User: The target is a DUF3077 domain-containing protein from Pseudomonas.

Target sequence: MSFDDSEPVDNANHVAVLQVELATTLLRREWKKVLQAIERAPNQKMLVHTASVAHGFALGLLAGEIITTRGYQAMTALISKAELMMHAELSSKSK

Starting nanobody, numbered sequentially along the chain: QVKLEESGGGLVQAGRSLRLSCAASEHFYRLKTMGWFRQAPGKERESVAVINVANLAASYADSVKGRFTISRDNAKKTLYLQMNSLKPEDTAVYYCAAILRNEDQSLSWGQGTQVTVSS

The two are predicted to dock like this:
């Protein structure tokens, strides 16, 4: 299992697209599930909860040396994007 | 609650550059996540670039990768979006957004700045 370590800092002019690469089907499936849980959060409280779970998943993989620091950054960037998008969506529904 | 004010929009020819600014009323360490969104007429608002404040990890929409760069200046409490190689399809109102690092994790939006790219 490896992640692309050529991109330590996000610089759009020189950045290859950071991708999450996980070695096993189980890891890829569980990663998809934690991201989907964010996108399906029914309210703000659950959004915070699901985002926290996803961050814990990524941190666990880093601590277990399953992903590199760059892989961890790629995961957290995607989690933050999903969280902000879903936060915006939920806020528009709370009229 | 954080107040956000965008600036730097305007009319530009395709292929040229613009830099958008978003001034925040709070220091960035009070924020969890910041980002730029855009909305073209008749379309849904979409994310353009998002930055995680704690570790500075950023993500971009596929349509802007390689052309747009999100950055910030902590001392000025300002978030930037450098937009290079602009295309007519980049025409939209651009919004700055931020999530506060508090128990409520409240979301704040700026009022938006218009970017119009002519061919």
């Amino acid at each position: 299992m490896s992640f692309d370590d050529s991109e330590p800092v996000d610089n759009a002019n020189h950045v290859a697209v950071l991708q999450v690469e996980l070695a096993t089907t189980l890891l890829r499936r569980e990663w998809k599930k934690v991201l989907q849980a964010i996108e399906r959060a029914p309210n703000q409280k659950m959004l915070v909860h699901t985002a926290s779970v996803a961050h814990g998943f990524a941190l666990g993989l880093l601590a277990g040396e399953i992903i590199t620091t760059r892989g961890y950054q790629a995961m957290t960037a995607l989690i933050s994007k999903a969280e902000l998008m879903m936060h915006a969506e939920l806020s528009s529904k709370s009229k | 609650q954080v107040k956000l004010e965008e600036s730097g929009g305007g009319l530009v020819q395709a292929g040229r550059s613009l830099r958008l600014s978003c001034a925040a009323s709070e220091h960035f360490y009070r924020l969890k996540t910041m980002g730029w969104f855009r909305q073209a007429p008749g379309k849904e608002r979409e994310s353009v670039a998002v930055i995680n404040v704690a570790n500075l990890a950023a993500s971009y929409a596929d349509s802007v990768k390689g052309r747009f760069t999100i950055s910030r200046d902590n001392a000025k409490k300002t978030l930037y979006l450098q937009m290079n190689s602009l295309k007519p399809e980049d025409t939209a109102v651009y919004y700055c957004a931020a999530i506060l690092r508090n128990e409520d994790q409240s979301l704040s939006w700026g009022q938006g700045t218009q970017v119009t790219v002519s061919s």

Reply: Every structure and binding outcome here comes from computation, not experiment.

User: The starting binder has no reliable pose, so its A58, in CDR2, has no known partners. Is the A58→T variant a stronger binder?

Reply: Yes, it is predicted to be stronger and becomes the baseline. T58 hydrogen-bonds to the backbone of target V9, while its own backbone bonds to target H14. The added hydroxyl may help settle the pose.

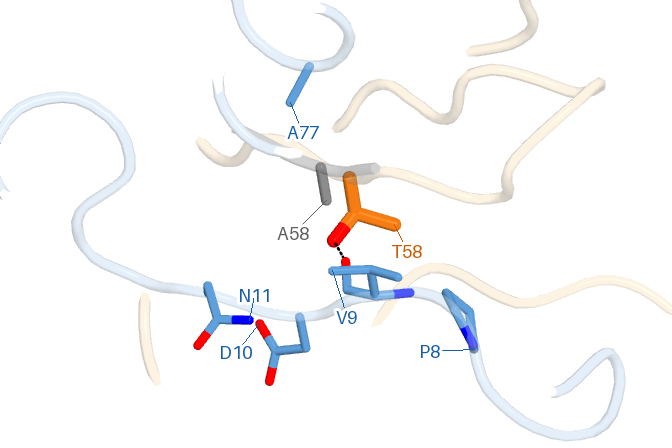
A58→T near target V9, D10 and N11, with the old side chain gray, the new one orange and target residues blue. Only one of the repeated predictions is pictured each time, with dashes for its possible hydrogen bonds; only those that persist from model to model count as bonds in the text.

User: Next door, binder S59 rests against target A77 and K81. Would you expect S59→I to destabilise the complex?

Reply: No, the complex is likely stabilised, and the swap is kept. I59 retains both partners and adds target H14 and L78, although binder F37 loses target A88. Isoleucine probably fills a partly hydrophobic patch that serine cannot cover.

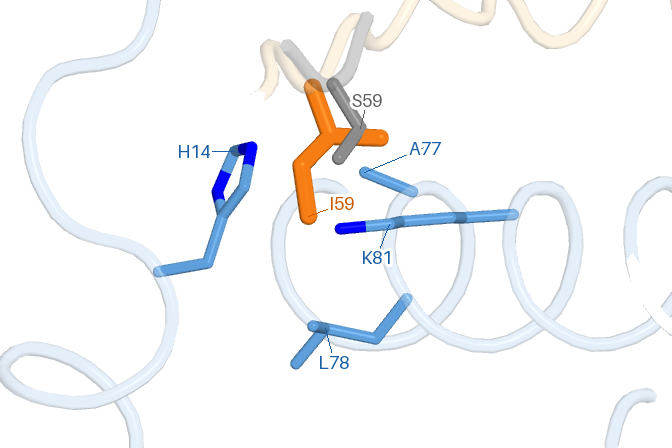
S59→I with target H14, A77, L78 and K81.

User: In CDR1, binder K32 lies against target E83 and forms a salt bridge with it. How does K32→R alter recognition?

Reply: Predicted recognition worsens sharply, so lysine stays. R32 keeps the bridge and gains contact and a hydrogen bond with target H55, while binder T33 bonds to target S80. Snug contact with E83 is lost, but the contacts hardly explain so large a drop.

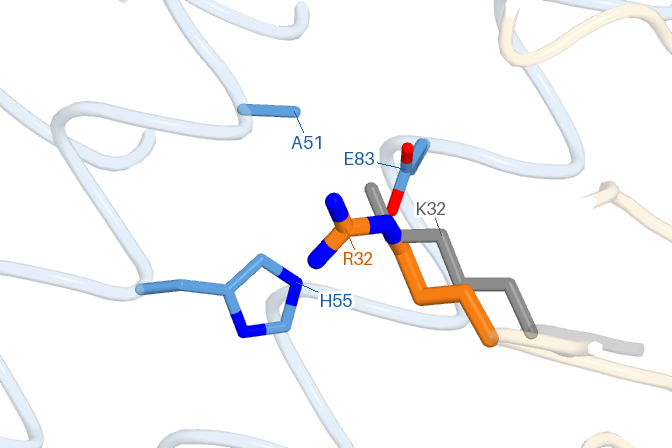
K32→R with target A51, H55 and E83.

User: Binder T58 has a backbone hydrogen bond to target H14. Is the effect of T58→E on affinity positive, negative or null?

Reply: Strongly negative in the prediction, and the swap is dropped. No reliable pose remains. Glutamate may be too long here, and its charge may sit poorly near target D10.

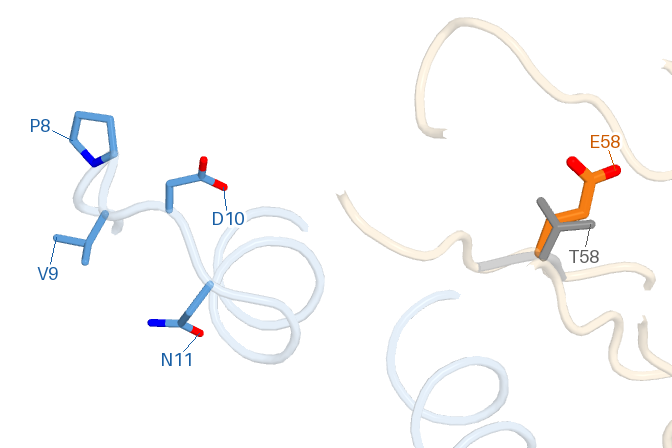
T58→E with target P8, V9, D10 and N11.

User: Binder L56, in CDR2, has no consistent contact with the target. Will the target be bound less tightly after L56→P?

Reply: Yes, looser binding is expected, so the baseline stands. P56 only grazes target Q73, though binder N52 and N55 gain contact with target T76 and Y72, respectively. Proline may force an awkward shape on the loop.

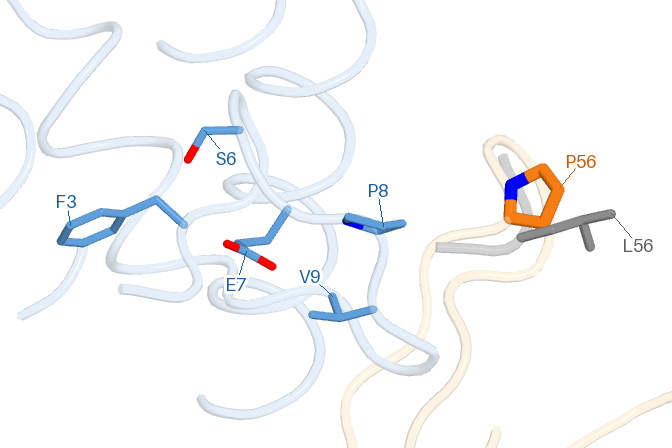
L56→P with target F3, S6, E7, P8 and V9.

User: Back at binder T58, whose backbone bonds to target H14, is the T58→Y variant stronger than the baseline?

Reply: No, it is predicted to be far weaker, and threonine stays. The binder has no dependable placement. Tyrosine also offers a hydroxyl, but on a large ring that probably does not fit.

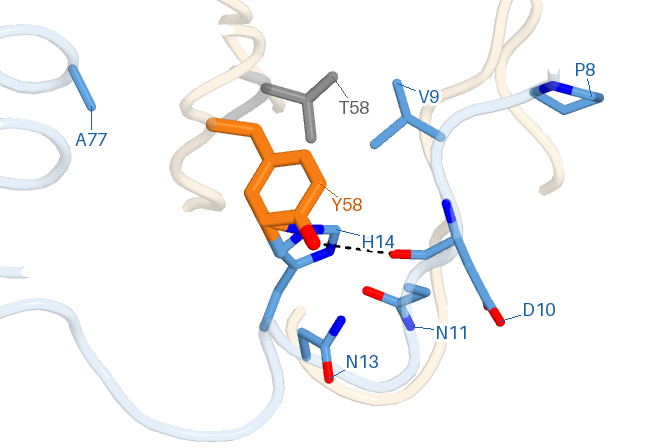
T58→Y with target V9, D10, N11, H14 and A77.

User: In CDR3, binder L107 sits against target H87 and A88. Would you expect L107→P to destabilise the complex?

Reply: Yes, it is likely destabilised, and the swap is discarded. The pose shifts and P107 merely brushes target S91. Binder A97 gains target L84, but binder K32 loses its close fit to target E83, and binder Q105 loses target V48. Proline probably lacks the reach to cover H87.

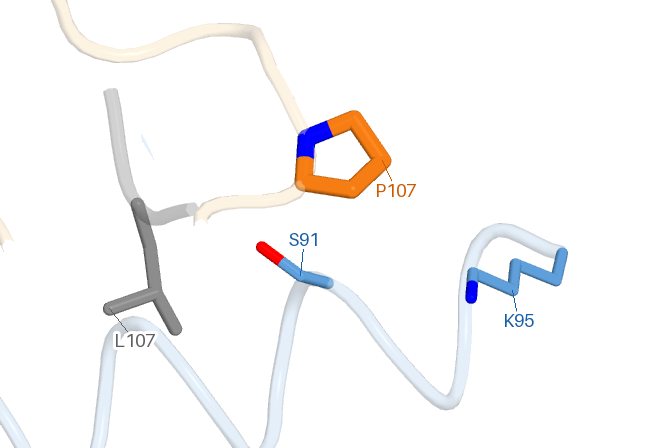
L107→P with target S91 and K95, the old binder overlaid on the new pose.

User: Binder T33, in CDR1, touches target S80 and L84. How does T33→A alter recognition?

Reply: Modelled recognition becomes much worse, so T33 stays. No trustworthy pose emerges. Alanine lacks threonine's branch and hydroxyl, which plausibly suit this mixed polar and hydrophobic spot.

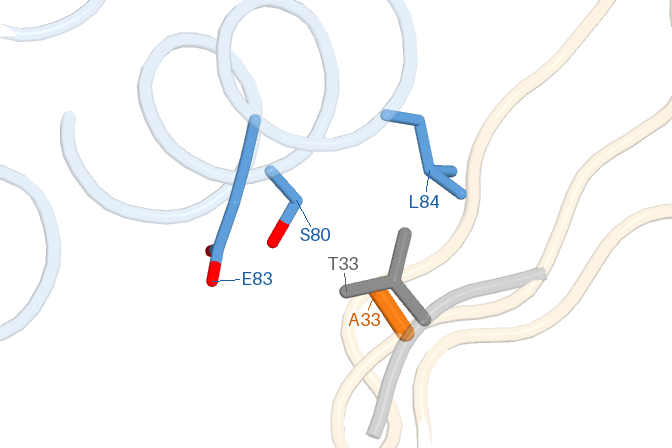
T33→A with target S80, E83 and L84.

User: Binder D104, in CDR3, only skims target V48. What is the effect of D104→P on affinity?

Reply: Positive, by prediction, and this becomes the baseline. P104 nestles against V48 and its backbone hydrogen-bonds to target H87. Binder Q105 gains target Q44 and K45, and binder F37 recovers target A88. The nonpolar ring likely suits valine better than a charge does, and may brace the loop.

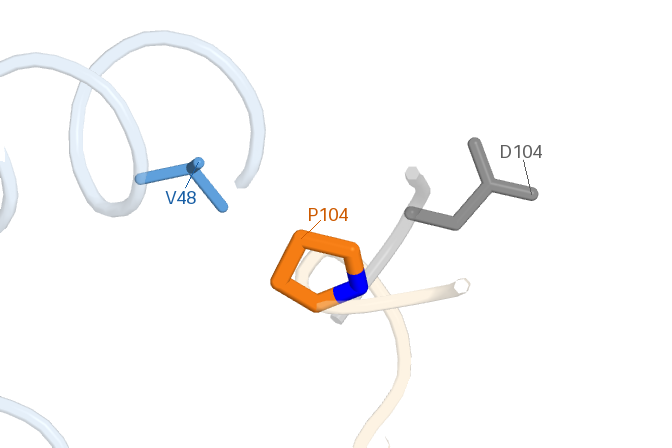
D104→P with target V48.

User: On this baseline, binder K32 still leans on target E83 and forms the salt bridge. Will the target be bound less tightly after K32→R now?

Reply: Yes, the prediction is again weaker, and lysine remains. The pose shifts, and R32 keeps the bridge without the close fit. Both arginine variants lose that fit, suggesting that shape matters alongside charge.

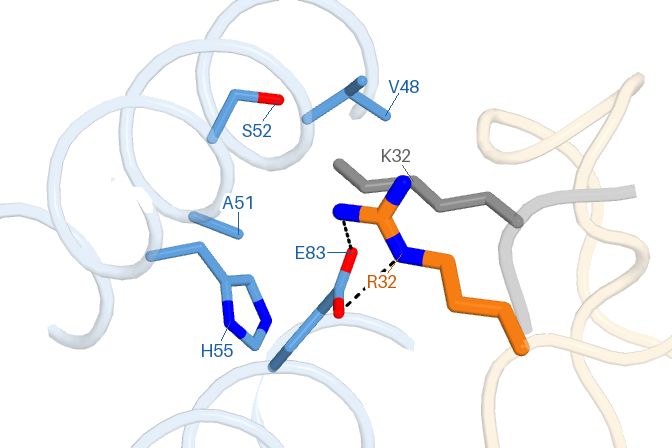
K32→R with target V48, A51, H55 and E83.

User: Binder G35, in CDR1, makes only glancing contact with target L84. Is the G35→L variant stronger than the baseline?

Reply: No, it is computed to be far weaker and is set aside. The binder no longer docks convincingly. Target L84 may already occupy the space a side chain would need.

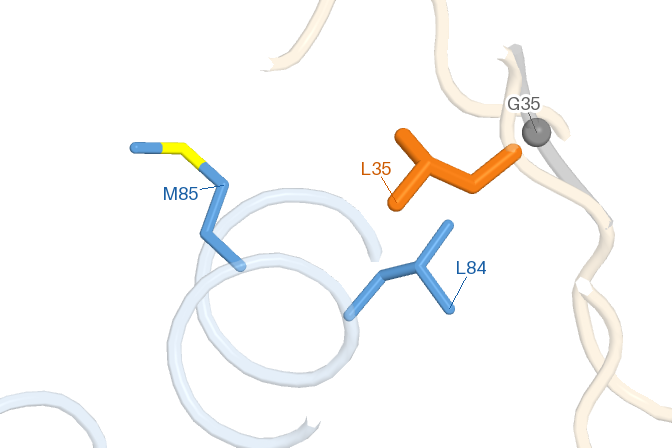
G35→L with target L84 and M85, the variant overlaid on the earlier pose.

User: Would you expect T58→N, at the binder position whose backbone bonds to target H14, to destabilise the complex?

Reply: Yes, it is likely destabilised, so T58 stays. In a shifted pose, N58 touches H14 without the hydrogen bond, and binder T33 gains contact with target S80. Since alanine, glutamate and tyrosine also fare worse, threonine's compact, branched shape probably matters as well as its polarity.

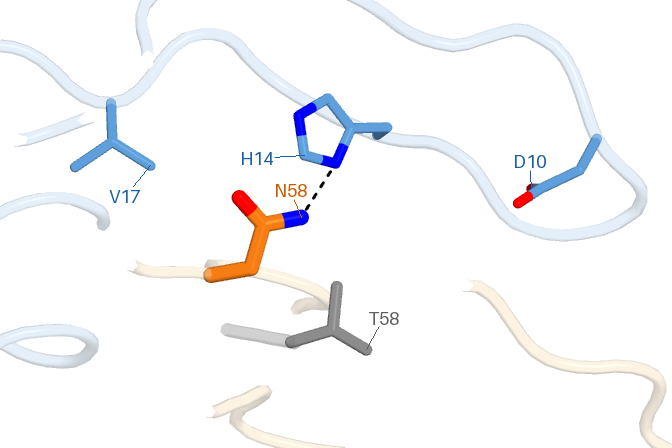
T58→N with target D10, H14 and V17.

User: Binder I99, in CDR3, lies across target E83, L84 and H87. How does I99→R alter recognition?

Reply: Predicted recognition worsens greatly, and isoleucine is retained. No credible pose is found. Although E83 offers an opposite charge, burying a long, charged side chain beside L84 probably costs more than it returns.

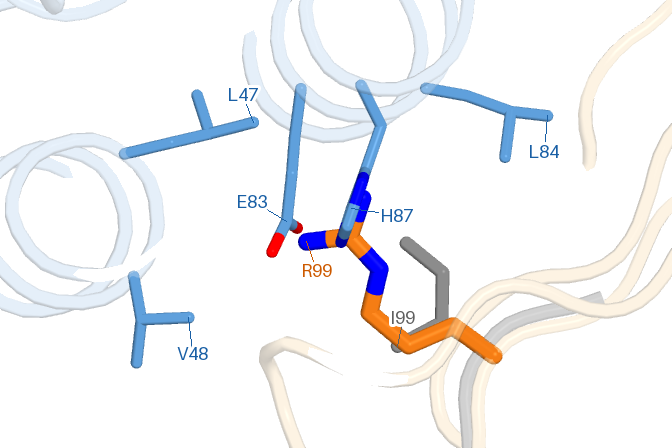
I99→R with target V48, E83, L84 and H87, the variant overlaid on the earlier pose.

User: Binder L107 still contacts target H87 and A88. What is the effect of L107→Y on affinity?

Reply: About null in the prediction, so leucine stays. The pose shifts, and Y107 touches target Q44, L47, V48, E83 and H87, hydrogen-bonding to E83. Binder T33 gains target S80, and binder S47 gains target K81. However, binder K32 loses E83, salt bridge included, and T33 loses target L84. Gains and losses appear to cancel.

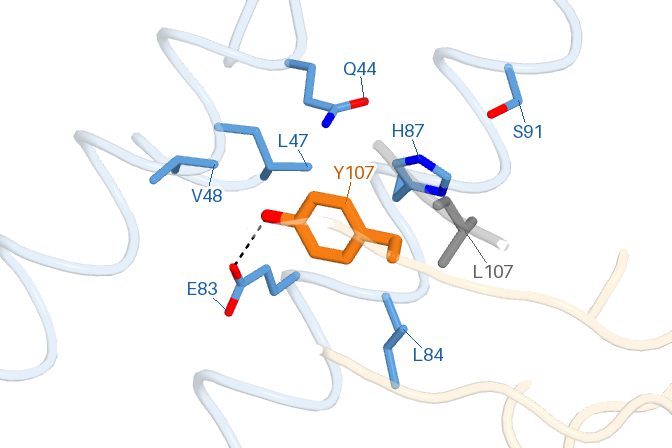
L107→Y with target Q44, L47, V48, E83 and H87.

User: Binder L56 still has no lasting partner on the target. Will the target be bound less tightly after L56→D?

Reply: No, tighter binding is predicted, and the swap joins the baseline. D56 has no lasting partner either, so contacts do not explain the gain. Aspartate may suit an exposed loop position better than leucine or proline.

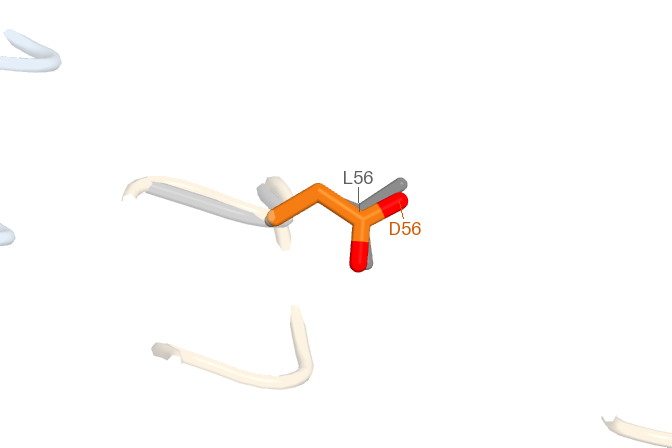
L56→D, with no target residue close enough to draw.

User: Binder G35 still just brushes target L84. Is the G35→N variant stronger than the baseline?

Reply: No, it is modelled as much weaker, and glycine stays. The pose becomes unreliable. A polar side chain fares like leucine, which points to a lack of room.

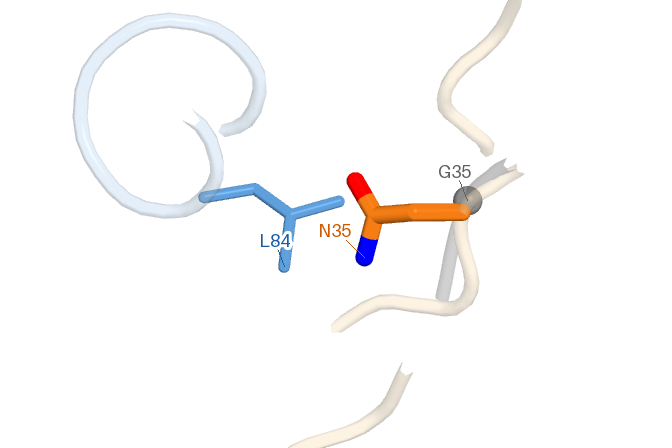
G35→N with target L84, the variant overlaid on the earlier pose.

User: Binder P104 rests on target V48, and its backbone bonds to target H87. Would you expect P104→S to destabilise the complex?

Reply: Yes, it is likely destabilised, so proline is kept. S104 only skims target Q44 and V48. Binder Q105 takes over the backbone bond to H87 but loses Q44 and target K45. Serine is uncharged yet falls short, so proline probably contributes shape and rigidity beyond removing aspartate's charge.

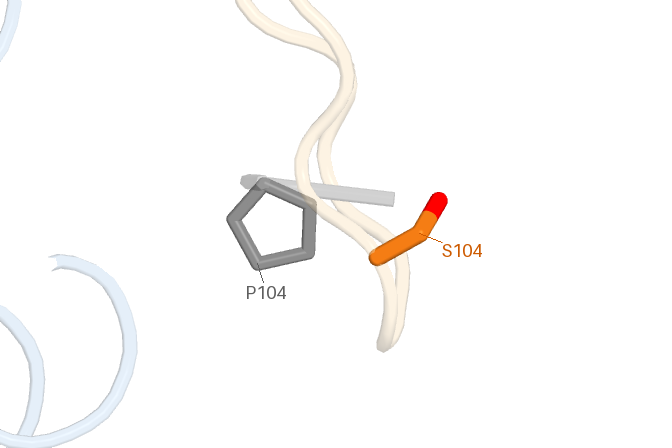
P104→S, the old binder overlaid on the new pose, with no target residue close enough to draw.

User: How does G35→F, at the binder position that grazes target L84, alter recognition?

Reply: Predicted recognition worsens severely, and the baseline stands. Again there is no reliable pose. Aliphatic, polar and aromatic side chains all have this effect, consistent with crowding, whether against the target or within the nanobody.

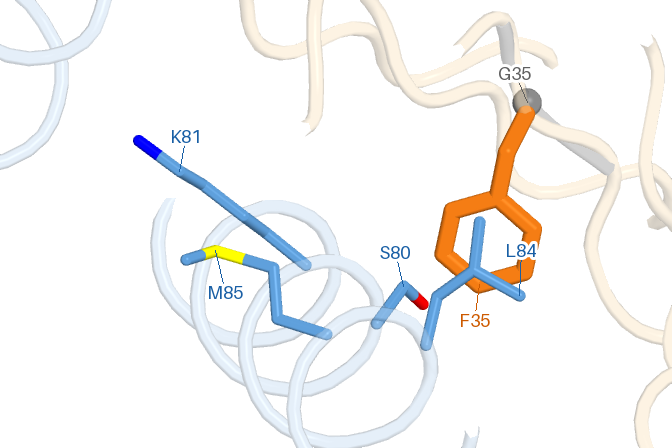
G35→F with target S80, K81, L84 and M85, the variant overlaid on the earlier pose.

User: Which design is best overall?

Reply: The one carrying L56→D/A58→T/S59→I/D104→P. It is predicted to bind far better than the start, with a confidently modelled interface.

Its sequence is: QVKLEESGGGLVQAGRSLRLSCAASEHFYRLKTMGWFRQAPGKERESVAVINVANDATIYADSVKGRFTISRDNAKKTLYLQMNSLKPEDTAVYYCAAILRNEPQSLSWGQGTQVTVSS

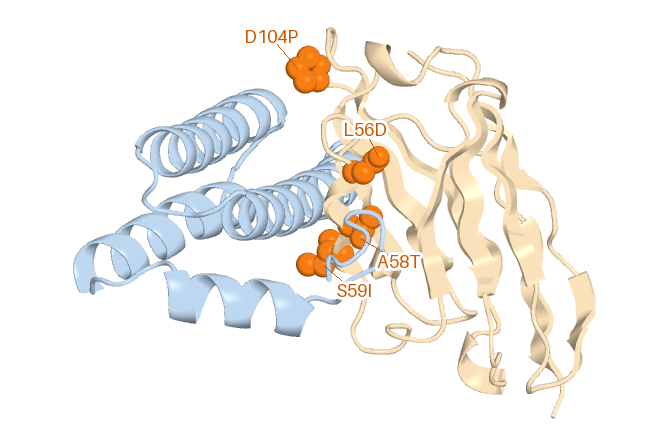
The final complex, with the target pale blue, the binder pale orange and side chains that differ from the start as orange spheres.

User: What does this target want from a binder?

Reply: The predictions favor close, largely nonpolar coverage of the target helix from A77 to A88. Target L84 is central, surrounded by binder T33, F37, V50 and I99, with glycine at binder position 35 apparently leaving it room. Binder L107 covers target H87 and A88, where tyrosine is an even trade.

On one flank, they favor threonine at binder 58, bonding through its backbone to target H14, and a branched hydrophobe at 59, reaching target A77, L78 and K81. On the other, they favor proline at binder 104 against target V48, with binder Q105 alongside.

Polar contacts complete the modelled site. Binder K32 and K65 form salt bridges with target E83 and D10, and binder N52 and N55 hydrogen-bond to target S80 and T76, respectively. Of these binder residues, only K32 is tested by a swap. Aspartate is favored at binder 56 despite making no steady contact.

On the binder, the predictions argue against added bulk at 35 or 58, alanine at 33, arginine at 32 or 99, serine or aspartate at 104, and proline at 56 or 107.